# Side-chain replacements in an antibody Fv modeled against CTP synthetase

The starting design is an antibody Fv modeled on the acidic C-terminal region of a CTP synthetase sequence.

Target: MKAIVVGPDRGIVDALESEGVEVISIEGVASGERLEDAGVADADLLVITDAAEATAIPVAREQNADLKTVAYTPDSMPEFVKGVLDLAVDPALLGPETVAEELVEPDS

Starting design: VH: QVQLVQSGAEVKKPGSSVKVSCKASGYNFEEYYISWVRQAPGQGLEWMGRILAKFDIINYAQKFQGRVTITADKSTSTAYMELSSLRSEDTAVYYCARVHSLSPRGPFIRYWGQGTTVTVSS VL: QSVLTQPPSASGTPGQRVTISCSGSSSNIGANGVNWYQQLPGTAPKLLIYDDNERPRGVPDRFSGSKSGTSASLAISGLQSEDEADYYCAAWDGSSYSTVFGGGIKLTVL

Structure prediction before any mutation:
Amino acid sequence: MKAIVVGPDRGIVDALESEGVEVISIEGVASGERLEDAGVADADLLVITDAAEATAIPVAREQNADLKTVAYTPDSMPEFVKGVLDLAVDPALLGPETVAEELVEPDS
Amino acid sequence: QVQLVQSGAEVKKPGSSVKVSCKASGYNFEEYYISWVRQAPGQGLEWMGRILAKFDIINYAQKFQGRVTITADKSTSTAYMELSSLRSEDTAVYYCARVHSLSPRGPFIRYWGQGTTVTVSS
Amino acid sequence: QSVLTQPPSASGTPGQRVTISCSGSSSNIGANGVNWYQQLPGTAPKLLIYDDNERPRGVPDRFSGSKSGTSASLAISGLQSEDEADYYCAAWDGSSYSTVFGGGIKLTVL
Repeated sequence: MKAIVVGPDRGIVDALESEGVEVISIEGVASGERLEDAGVADADLLVITDAAEATAIPVAREQNADLKTVAYTPDSMPEFVKGVLDLAVDPALLGPETVAEELVEPDS
Repeated sequence: QVQLVQSGAEVKKPGSSVKVSCKASGYNFEEYYISWVRQAPGQGLEWMGRILAKFDIINYAQKFQGRVTITADKSTSTAYMELSSLRSEDTAVYYCARVHSLSPRGPFIRYWGQGTTVTVSS
Repeated sequence: QSVLTQPPSASGTPGQRVTISCSGSSSNIGANGVNWYQQLPGTAPKLLIYDDNERPRGVPDRFSGSKSGTSASLAISGLQSEDEADYYCAAWDGSSYSTVFGGGIKLTVL
């Protein structure tokens, strides 16, 4: 399983790696070129931890229609991601370990 | 490893109450819903209610509203289900279960305890 | 009294394909993922399929799920004797604010 994380860590990178997920982090602007270079076409997850990078969600989904898209930020996400954002989680409600466990495929 | 270990079998008289415990380990107990499900002999699964300990959010199935009390003790990572005014038809195996909640397609029960047999004999 | 409807039993012979059905409504299967549980005699239920058609790691790919509208199916290909069990469909129901189950189907392997 492979994830791309855009924005501050918020503990989600370590939590995903503890679940056996390969994580590629993007710092700064997550352009379509940077998403492509991070391997978005083969990724399973995109986690946005900075609402300022919300445009990465529709851009990534155009490159990978099967991508699971997640916001892990206390900030509200803009309306333009509504149809392409699968989950929105406030870090104050759920810690990164819980979120990471629930984002990976369960064992039998 | 996620584990849910339930209290032992109980034999009760009609009109009394039973309280079943469910001790959780291997995860952040308060951040997951625990559901309670029962199964009468030779019959199917019946959802009773759930609790999210972090915010003390509790939901009961309408059939059990007024007879069931679900609680949690965060300090011991233990959930409880108490059923009052027992009748012979309450004879069943009672399960606690951990719920997977982060899905756009709704929650589902992921991990089950071993079950607790409660026999109500008249 | 089950909210979801399943036939009470099914049977097959080793190596065959069996399909198990489940019927619900717009407030449960029509709105939310269908989950399937296998229950061997004397044991707790075990998650077999979640979110209509997803397999947990460790569940063989001969188990598959599908959904159309308010109806769901579990298919078991290459049937084996250890598949003899009770099978339950389940879904969240937004109108009753609860998990609802099928009545269960006893699968016999002949």

Numbering is sequential along each chain. Heavy-chain Leu102 rests against target Val89, Leu94 and Val99, while heavy-chain Glu31, Tyr32, Arg98 and His100 engage the target helix bearing Thr98, Glu101 and Glu102. The light chain meets the target's tail, Glu105 to Ser108.

All structures and binding effects are computed estimates, untested by experiment. Each step is compared with the parent, the best design so far.

## Heavy-chain Leu102 to Tyr

Replacing heavy-chain Leu102 with Tyr is predicted to be strongly deleterious. Leucine fits against target Val89, Leu94 and Val99, and its backbone hydrogen-bonds to target Glu102. The variant has no reliable pose, suggesting that this hydrophobic patch cannot accommodate a larger, polar-tipped ring.

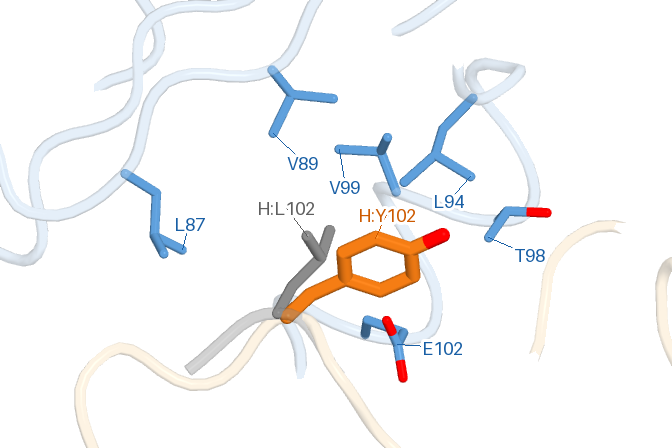
Heavy-chain Leu102 (gray) to Tyr (orange), overlaid on the parent pose, with target Val89, Leu94 and Val99 in blue. In every panel, a dashed line is a polar contact in that particular model; a bond that most other predictions lack is treated as absent in the text.

## Light-chain Tyr50 to Asn

With light-chain Tyr50 changed to Asn, predicted affinity decreases sharply. The parent's ring lies against target Pro106, whereas the variant cannot be placed confidently. Aromatic faces pair well with proline, and asparagine probably offers too little surface.

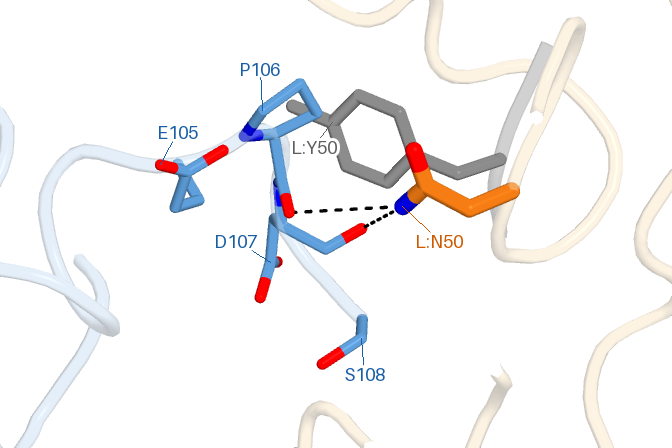
Light-chain Tyr50 to Asn, near target Pro106 and Asp107.

## Heavy-chain Leu102 to Asn and Pro104 to Lys

Changing heavy-chain Leu102 to Asn and Pro104 to Lys is expected to reduce affinity greatly. The original residues cover the hydrophobic patch and target Leu87, respectively, and no dependable pose emerges without them. Polar groups likely suit this surface poorly, though neither replacement is isolated.

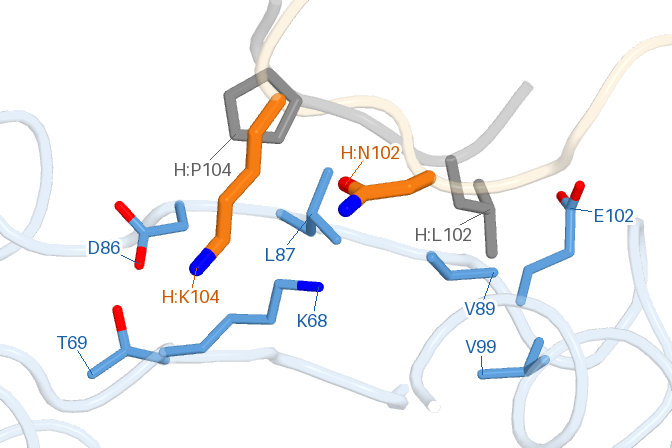
Heavy-chain Leu102 to Asn and Pro104 to Lys, overlaid near target Leu87, Val89 and Val99.

## Heavy-chain Arg110 to Leu

Heavy-chain Arg110 to Leu outperforms the parent in silico and is carried forward. Arginine touches target Pro106 and hydrogen-bonds to the Asp107 backbone; leucine lies against target Glu105 and Pro106. Heavy-chain Arg98 gains a salt bridge to target Glu105, and light-chain Tyr50 a hydrogen bond to target Asp107, which loses its salt bridge with light-chain Arg57. A compact nonpolar residue may let the tail settle more favorably.

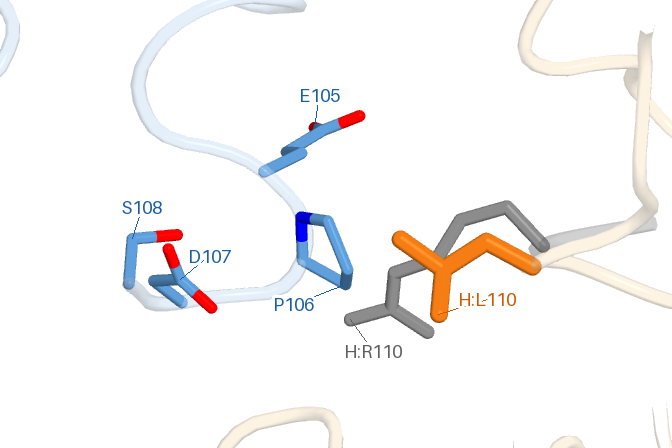
Heavy-chain Arg110 to Leu, beside target Glu105 to Ser108.

## Heavy-chain Ser101 to Phe

Predicted affinity decreases when heavy-chain Ser101 becomes Phe. The backbone hydrogen bond to target Glu102 persists, and the ring adds contact with target Leu94 and Glu102. These contacts do not explain the loss.

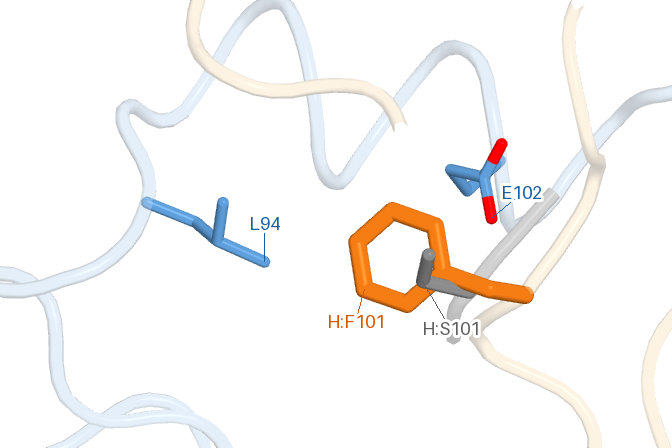
Heavy-chain Ser101 to Phe, with target Leu94 and Glu102.

## Heavy-chain His100 to Tyr

Heavy-chain His100 to Tyr underperforms severely in silico. Histidine touches and hydrogen-bonds to target Glu102, while the variant's placement is uncertain. The larger rigid ring may be unable to aim its donor at that carboxylate.

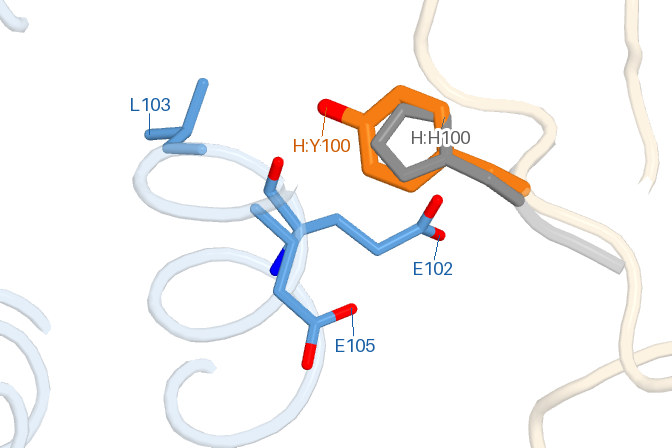
Heavy-chain His100 to Tyr, overlaid near target Glu102 and Glu105.

## Heavy-chain Gly26 to Lys and Asn28 to Ile

Together, heavy-chain Gly26 to Lys and Asn28 to Ile are predicted to be beneficial, and both join the parent. Glycine grazes target Glu101, but lysine finds no lasting partner. Asparagine brushes target Thr98, and isoleucine brushes both it and Glu97. Such faint contacts explain little. Long-range attraction to the acidic helix is plausible, but neither replacement can be credited alone.

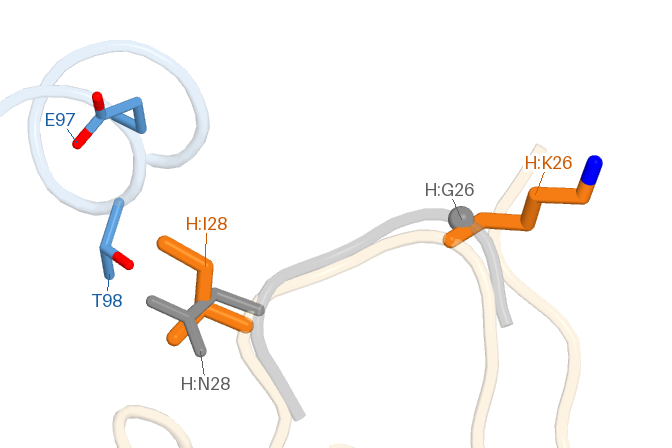
Heavy-chain Gly26 to Lys and Asn28 to Ile, with target Glu97 and Thr98.

## Heavy-chain Glu31 to Thr

Replacing heavy-chain Glu31 with Thr is expected to reduce affinity sharply. Glutamate lies along target Leu94 and Thr98, hydrogen-bonding to Thr98 and the Gly95 backbone. The variant lacks a convincing pose, perhaps because threonine cannot reach these partners.

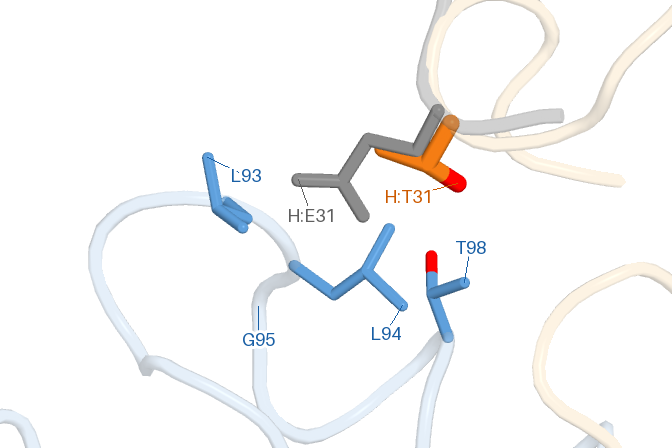
Heavy-chain Glu31 to Thr, overlaid near target Leu94, Gly95 and Thr98.

## Heavy-chain Leu110 to Ile

Heavy-chain Leu110 to Ile is predicted to be neutral, so leucine stays. Packing shifts from target Glu105 to Pro106. Among other changes, heavy-chain Arg98 loses its salt bridge to target Glu105, while light-chain Arg57 gains a hydrogen bond to that residue's backbone. The exchanges appear to balance.

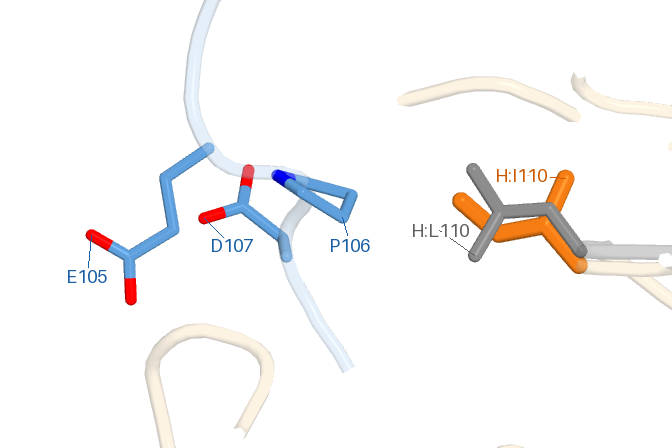
Heavy-chain Leu110 to Ile, beside target Glu105 and Pro106.

## Heavy-chain Phe55 to Tyr

Predicted affinity decreases steeply with heavy-chain Phe55 changed to Tyr. Phenylalanine rests on target Leu93, whereas tyrosine only skims Ala92 and Leu93. The added hydroxyl, costly to bury without a partner, may displace the ring.

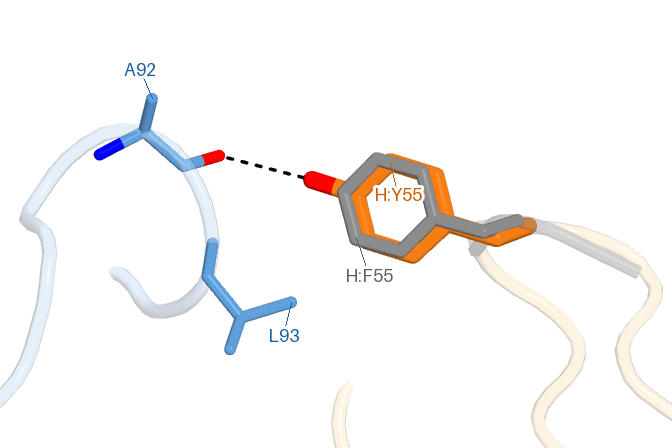
Heavy-chain Phe55 to Tyr, with target Ala92 and Leu93.

## Heavy-chain Ser101 to Phe in the updated parent

In this step, heavy-chain Ser101 to Phe again underperforms in silico. It keeps serine's backbone bond to target Glu102 and adds the same packing against target Leu94 and Glu102. The cause remains unclear, but more contact evidently need not raise predicted affinity.

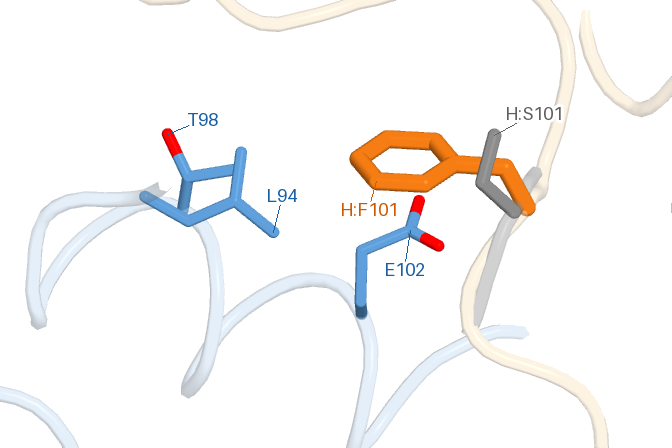
Heavy-chain Ser101 to Phe, with target Leu94, Thr98 and Glu102.

## Heavy-chain Val99 to Trp

Changing heavy-chain Val99 to Trp is predicted to be deleterious. Valine has no consistent target contact, and tryptophan scarcely reaches target Glu102. Heavy-chain His100 trades its hydrogen bond with that glutamate's side chain for one with its backbone, and heavy-chain Pro104 leaves target Leu87. The added bulk probably distorts the loop.

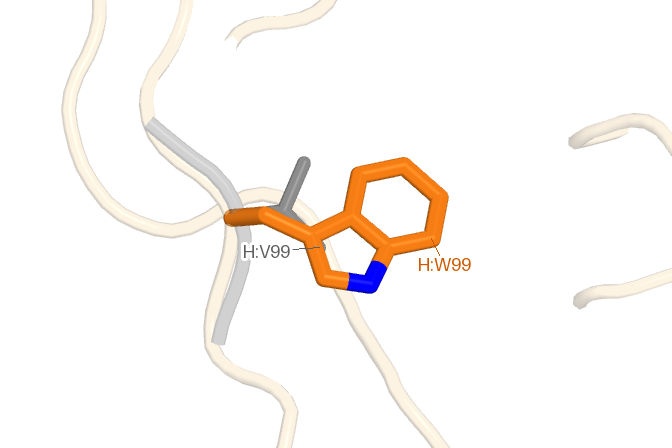
Heavy-chain Val99 to Trp, with no target residue close enough to draw.

## Heavy-chain Ser103 to Met

Heavy-chain Ser103 to Met is expected to reduce affinity greatly. Serine only grazes target Leu87, yet the variant has no trustworthy pose. That slight contact does not account for the result; the loop may need a small residue here.

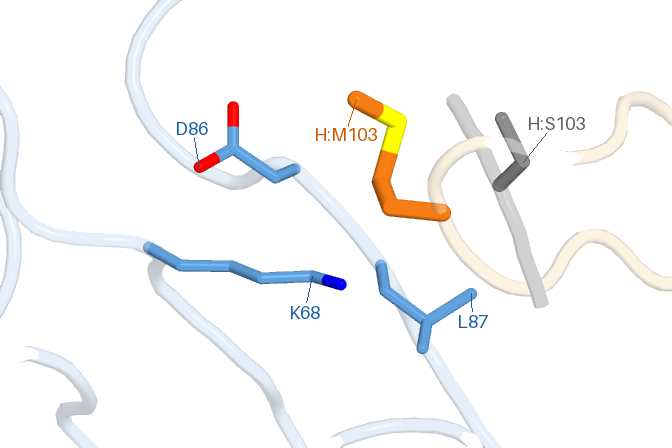
Heavy-chain Ser103 to Met, near target Lys68, Asp86 and Leu87.

## Heavy-chain Tyr27 to Lys and Lys54 to Ile

Combining heavy-chain Tyr27 to Lys with Lys54 to Ile is predicted to be strongly deleterious. In the parent, the tyrosine brushes target Glu101 and the lysine hydrogen-bonds to the target Leu93 backbone. The variant cannot be reliably positioned. Losing that donor, or the ring's possible support of its own loop, could be responsible.

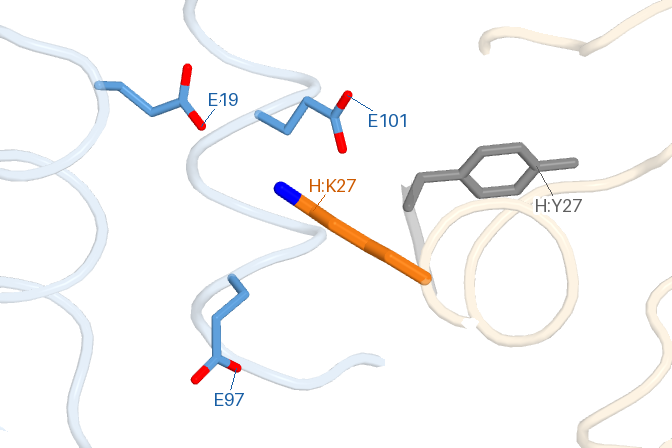
Heavy-chain Tyr27 to Lys, overlaid near target Glu19, Glu97 and Glu101.

## Heavy-chain Leu102 to Tyr and light-chain Arg57 to Asn

Heavy-chain Leu102 to Tyr with light-chain Arg57 to Asn underperforms by a wide margin in silico. The leucine covers the hydrophobic patch and the arginine hydrogen-bonds to the target backbone at Pro106 and Ser108; the variant's pose is unresolved. Because the tyrosine replacement is already very damaging alone, the asparagine's effect cannot be judged.

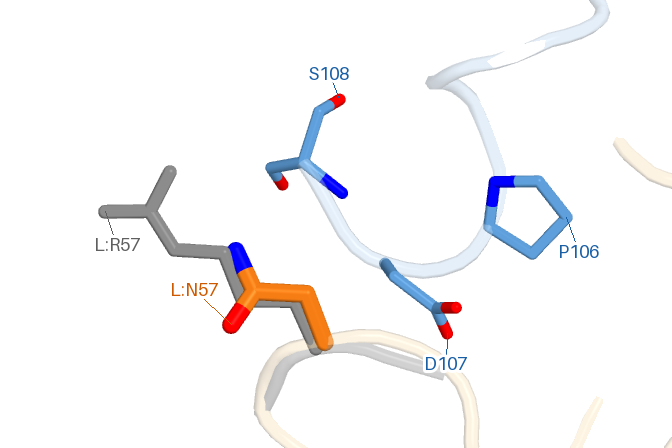
Light-chain Arg57 to Asn, overlaid near target Pro106 to Ser108.

## Heavy-chain His100 to Lys

Heavy-chain His100 to Lys is expected to enhance affinity and is retained. Histidine touches target Glu102 and Glu105, hydrogen-bonding to the former. Lysine forms a salt bridge with Glu102 and hydrogen-bonds to both residues' backbones. A flexible cation likely suits this acidic helix end better than either histidine or tyrosine.

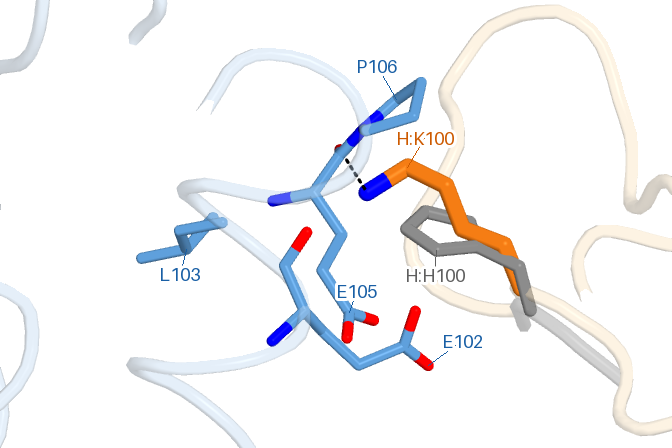
Heavy-chain His100 to Lys, with target Glu102, Leu103 and Glu105.

## The resulting design

The best design carries heavy-chain Gly26 to Lys, Asn28 to Ile, His100 to Lys and Arg110 to Leu. It far outperforms the starting design in silico, with a confidently modeled interface.

Final design: VH: QVQLVQSGAEVKKPGSSVKVSCKASKYIFEEYYISWVRQAPGQGLEWMGRILAKFDIINYAQKFQGRVTITADKSTSTAYMELSSLRSEDTAVYYCARVKSLSPRGPFILYWGQGTTVTVSS VL: QSVLTQPPSASGTPGQRVTISCSGSSSNIGANGVNWYQQLPGTAPKLLIYDDNERPRGVPDRFSGSKSGTSASLAISGLQSEDEADYYCAAWDGSSYSTVFGGGIKLTVL

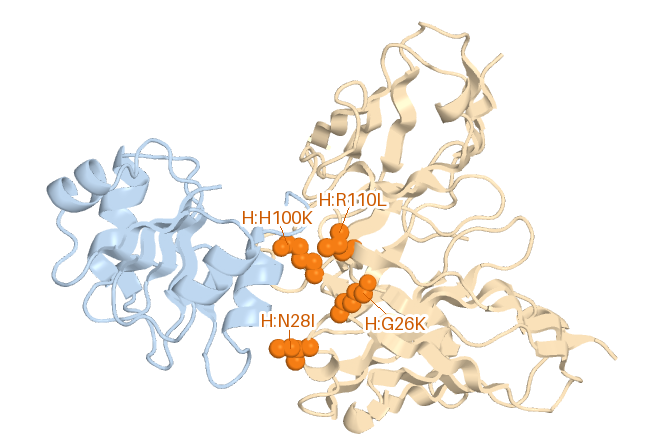
The final complex, with the target pale blue, the binder pale orange and the replaced side chains as orange spheres.

## What the predictions favor

On the target's hydrophobic surfaces, the predictions favor closely fitting side chains: heavy-chain Leu102 and Phe55, and light-chain Tyr50. The target's glutamates suit cations at heavy-chain 98 and 100, while the start of its helix suits the long hydrogen-bond acceptor heavy-chain Glu31. Beside the tail, heavy-chain 110 favors leucine or isoleucine over arginine, so positive charge does not help everywhere. Heavy-chain Lys26 and Ile28 are supported only as a pair.

The models argue against tyrosine at heavy-chain 55, 100 or 102, added bulk at heavy-chain 99, 101 or 103, and shorter side chains at heavy-chain 31 or light-chain 50.